Designing a minibinder for a deazaflavin-dependent oxidoreductase

Our target is a deazaflavin-dependent oxidoreductase of the nitroreductase family. The site we are looking at combines strands, helices and several loops.

Here is the target sequence: MDPAIRAAIEITPAAGTRDRIVDITTTGRRTGRPRRIEIFFYRAAGRTYLCSGTSGRPTSWYANLLAHPDFTFHLKQGIRSDIRARAVPVTDQEERRRILTEIVTDLNQPHNPGTITQPTHLRDWLDSRLVRVTFP

We start from this 70-residue minibinder: MTKKEKKDEKIAKEMVEEIKKLEKPSEILKVFEKQGKKAAKIALIKLLKSGFLRNNEYAALRIELSKSIN

The binder's second helix meets target R18, E38 and F40, and its fourth lies along target T17, F40 and L107. The loop leading into that fourth helix reaches target S52 and D124. All structures and binding effects here are computed rather than measured, so they may be mistaken.

We begin with E57->Q, in that loop, where the binder's backbone hydrogen-bonds to the backbone of target S52. Predicted binding is greatly reduced, and the variant has no reliable placement on the target. Glutamine could make the same backbone bond, so the lost negative charge may be what matters.

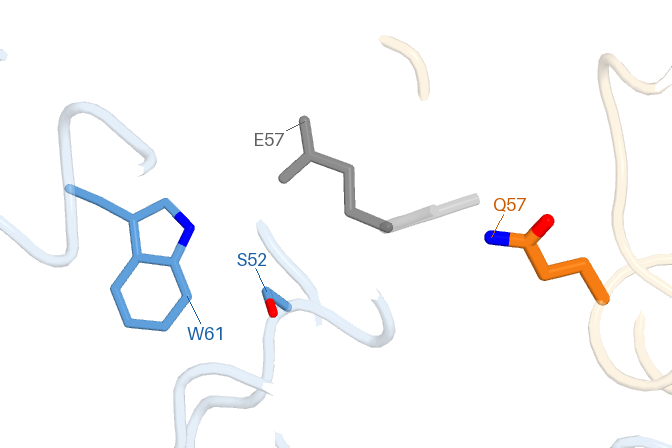
Binder E57->Q is overlaid on the earlier pose near target S52 and W61, with the old side chain gray, the new one orange and target residues blue. In every panel, a dashed line is a polar contact in that particular model; the text follows the consensus of the predictions, so the two can differ.

Round two tries E33->D + S66->E. Binder E33 forms a salt bridge with target R18, while S66 only grazes target T115. The pair is predicted to bind far more weakly, with no trustworthy complex. Aspartate may be too short for the bridge, though either swap could be responsible.

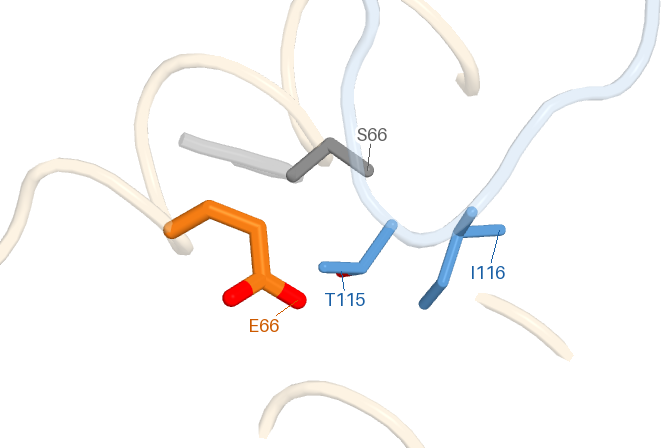
Binder S66->E is shown on the earlier pose beside target T115 and I116.

Next is I63->R, at a fourth-helix residue that rests against target L107. This is expected to hurt badly, and the binder's position becomes uncertain. A long, charged side chain probably suits that hydrophobic contact poorly.

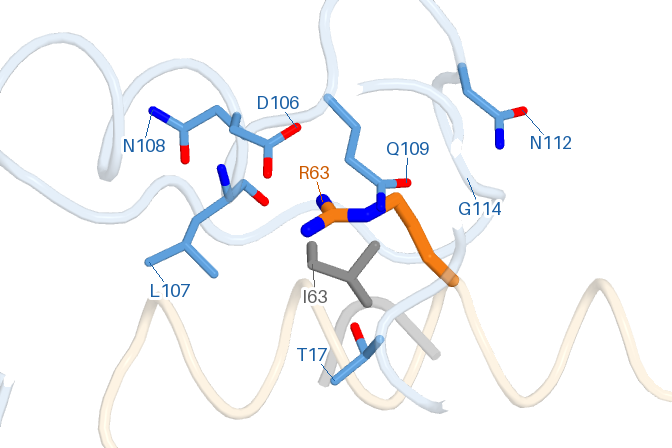
Binder I63->R is overlaid near target T17, L107 and N108.

In round four, N55->K changes a loop residue lying against target D124. The swap is computed to be strongly unfavorable, leaving no dependable pose. Lysine beside aspartate sounds attractive, but the longer side chain may not fit this loop.

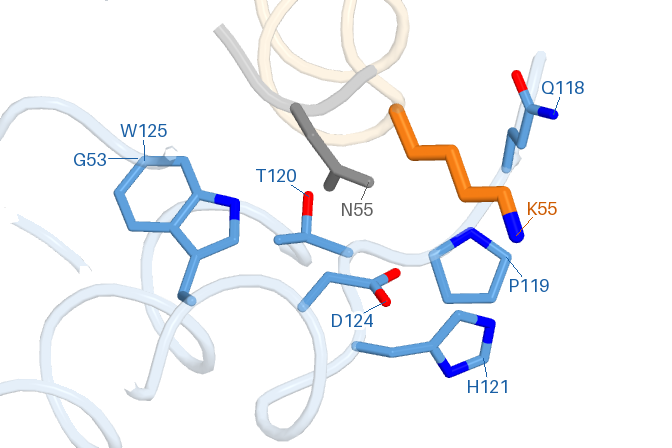
Binder N55->K is overlaid near target T120, D124 and W125.

Now take E33->M + I63->M, at the salt bridge to target R18 and the contact with target L107. Predicted binding is reduced, and no clear arrangement emerges. Methionine keeps position 63 hydrophobic but cannot form a salt bridge at 33, a plausible cost that this pair does not isolate.

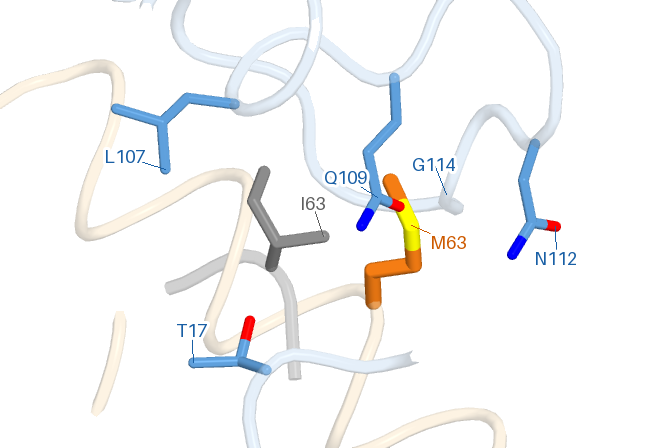
Binder I63->M appears on the earlier pose with target T17, L107 and Q109.

Round six is K24->F, just before the second helix, where the lysine leans on target E38. It is predicted to weaken binding sharply. The complex is too uncertain to read, but removing a positive charge beside a glutamate is a likely cause.

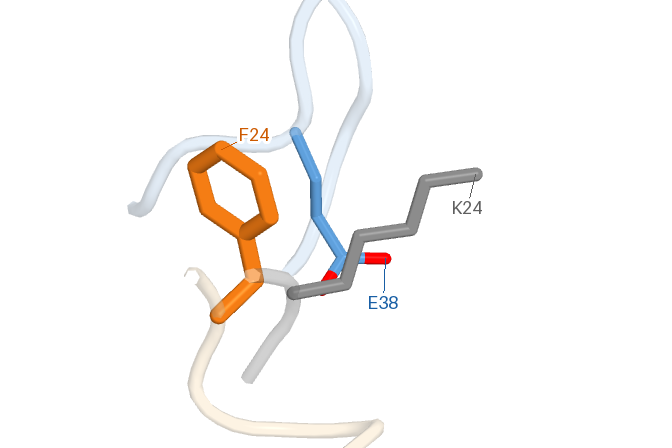
Binder K24->F is overlaid beside target E38.

K24->N puts a small polar residue at that same contact with target E38. This too is expected to hurt greatly, with no settled pose. Aromatic and polar replacements both suffer, which suggests that lysine's charge or reach is useful.

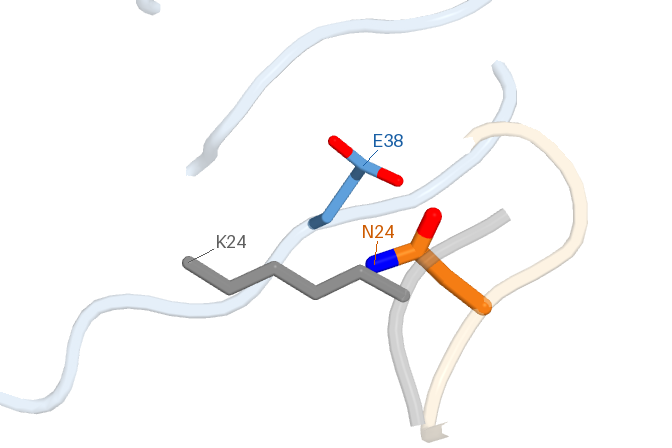
Binder K24->N is shown on the earlier pose next to target E38.

Round eight makes L29->F, where the binder's second helix just brushes target R18 and I21. The variant is predicted to bind much more weakly and cannot be placed with confidence. Perhaps a light contact still leaves too little room for a rigid ring.

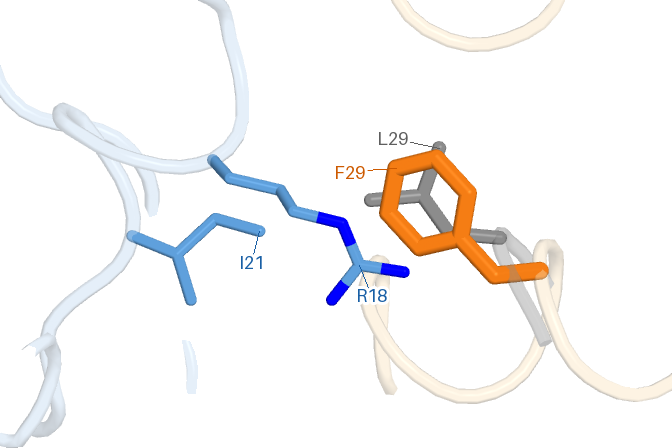
Binder L29->F is shown with target R18 and I21.

We return to the asparagine against target D124 with N55->Y. Predicted binding is steeply reduced, and we get no reliable contacts. Tyrosine, like lysine, is larger than asparagine, so crowding could explain both.

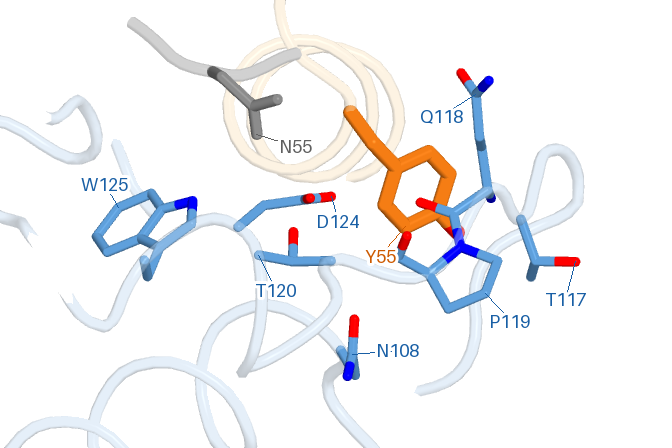
Binder N55->Y is overlaid among target Q118, T120, D124 and W125.

Round ten combines P25->E + E33->R. Binder P25 sits against target E38 and F40, and E33 pairs with target R18. The combination is computed to be highly unfavorable, with no convincing pose. Each swap brings like charges together, so either could repel the target.

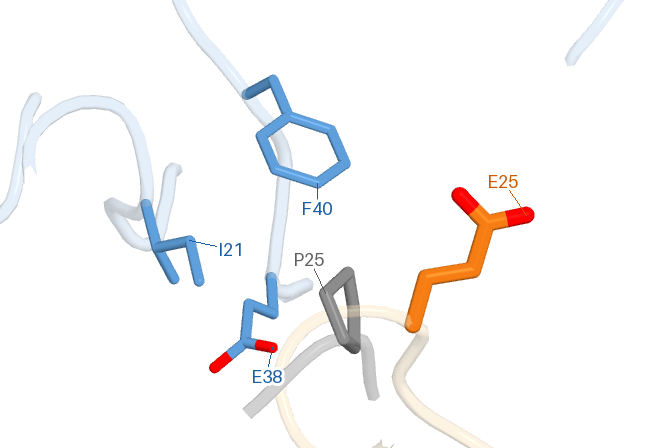
Binder P25->E is overlaid near target I21, E38 and F40.

Then comes N55->F, again at the contact with target D124. It is predicted to weaken binding severely, and the placement is unresolved. Three larger residues of differing chemistry have now fared alike, pointing to asparagine's size or its backbone preferences.

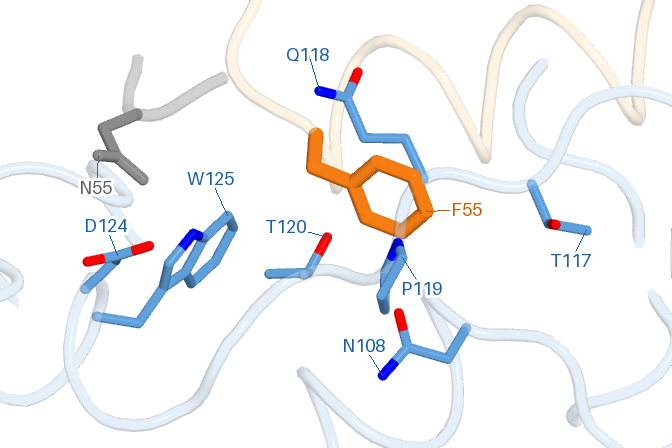
Binder N55->F appears on the earlier pose near target Q118, D124 and W125.

Round twelve, still working from the starting design, tries L53->M + N56->P. Binder L53 has no consistent target contact, and N56 only skims target S52, G53 and T54. Predicted binding is greatly improved, and both swaps carry forward in the best design so far.

P56 nestles against target C51, S52 and W125, and its backbone hydrogen-bonds to target Y42. Binder R54 gains contact with target D124 and a backbone hydrogen bond to W125. Binder L29 now meets target T17, while E64 loses its packing against target R18. Proline may hold the loop in a shape that fits. M53 still has no regular partner, but we cannot separate the two swaps' contributions.

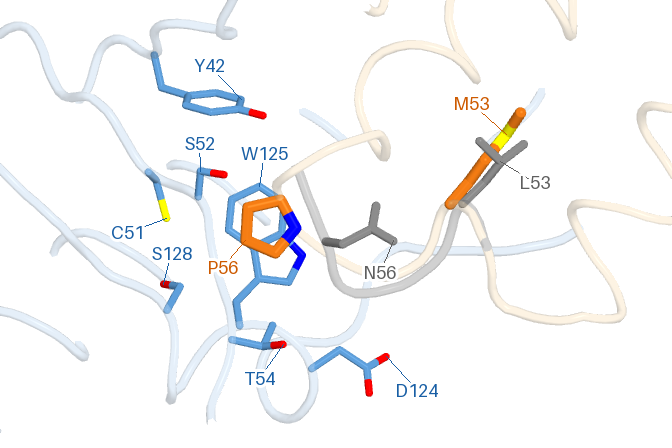
Binder L53->M + N56->P is shown near target Y42, C51, S52 and W125, with the old binder laid onto the new pose.

On this new background we try K24->N + N70->I. Binder K24 lies against target E38, and N70, at the chain's end, makes no lasting contact. The pair is predicted to bind far more weakly. N24 scarcely reaches target I37 and E38, and I70 remains unengaged. Losses include binder R54's bond to target W125, despite gains such as a salt bridge from binder E64 to target R18. Round seven makes the missing lysine the likelier cause.

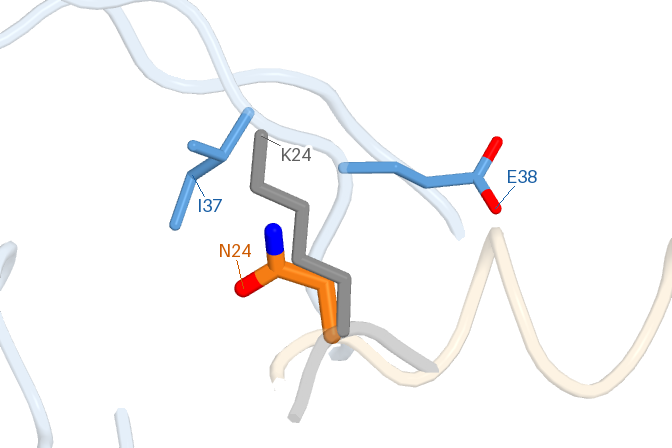
Binder K24->N is shown beside target I37 and E38, with the old binder laid onto the new pose.

Round fourteen is R54->Q. This arginine lies against target D124, and its backbone bonds to target W125. The swap is expected to hurt a great deal. Glutamine makes only glancing contact with target Q118 and D124, and binder P56 loses target C51 and S52, although E64 gains a salt bridge to target R18. Arginine's length and charge may help seat the whole loop.

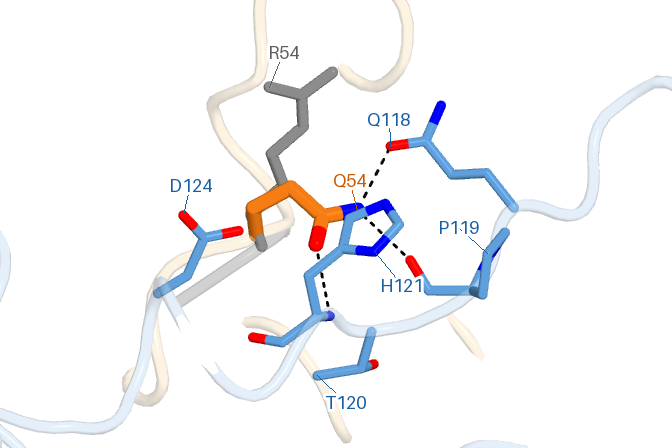
Binder R54->Q is shown with target Q118, T120 and D124.

Next, A60->P alters a fourth-helix residue that touches target F40 and makes a backbone hydrogen bond to target T17. It is predicted to strengthen binding, so it joins the best design so far. P60 keeps both interactions and adds target R20, Y42 and L107. Binder L44, I45 and L48 also settle against target I116. Proline often disrupts helices but can be tolerated near their start, and here its ring probably fills space that alanine leaves open.

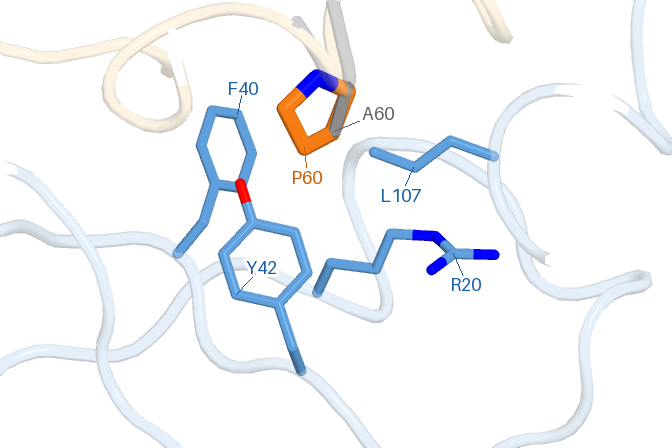
Binder A60->P is shown among target R20, F40, Y42 and L107.

Round sixteen tries L29->Y + R54->Y. Binder L29 now rests on target R18, and R54 still engages target D124 and W125. The result is computed to be very unfavorable, with no credible pose. Both swaps echo earlier rounds, adding a ring at 29 and removing arginine at 54, so either may be to blame.

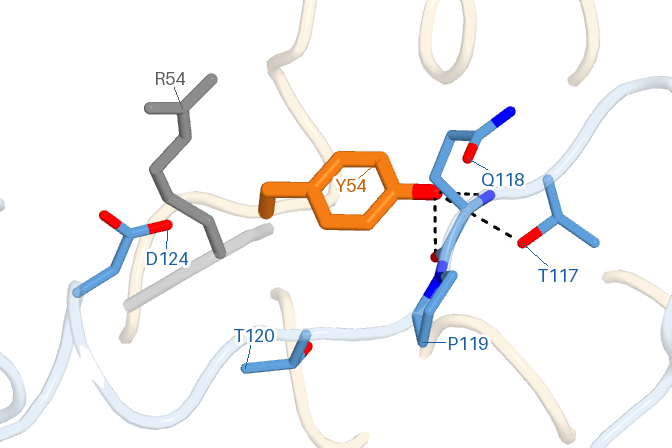
Binder R54->Y is shown near target Q118, T120 and D124.

The best design overall carries L53->M + N56->P + A60->P. It is predicted to bind much more tightly than the start, with a confidently modelled interface.

Here is its sequence: MTKKEKKDEKIAKEMVEEIKKLEKPSEILKVFEKQGKKAAKIALIKLLKSGFMRNPEYAPLRIELSKSIN

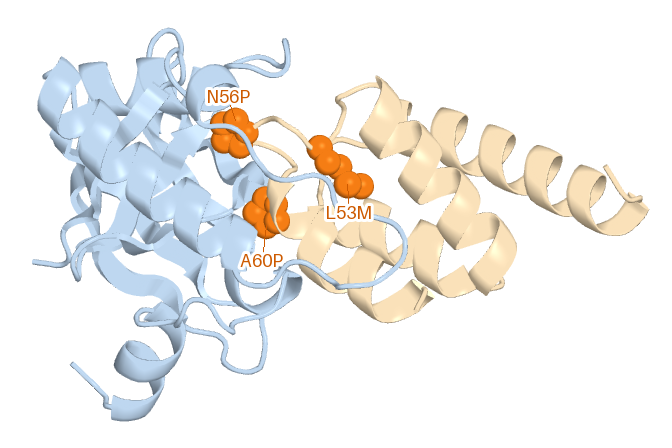
The whole final complex shows the target in pale blue and the binder in pale orange, with side chains that differ from the start as orange spheres.

So what does this target want from a binder? The predictions favor compact, nonpolar packing near its aromatic residues: proline at binder position 60 against target F40 and Y42, and proline at 56, tested only together with M53, against target C51 and W125. Binder P25 and L61 also cover target F40, while the hydrophobic L44, I45, L48 and I69 gather around target I116.

Around that packing, the predictions favor keeping binder K24 beside target E38, R54 beside target D124, and N55 and E57 along the target's T54 and S55 loop. Binder E33 opposite target R18 also looks worth keeping, though it is never changed alone. They argue against neutral replacements at binder positions 24, 54 and 57, larger residues at 55, aromatic rings at 29 and arginine at 63.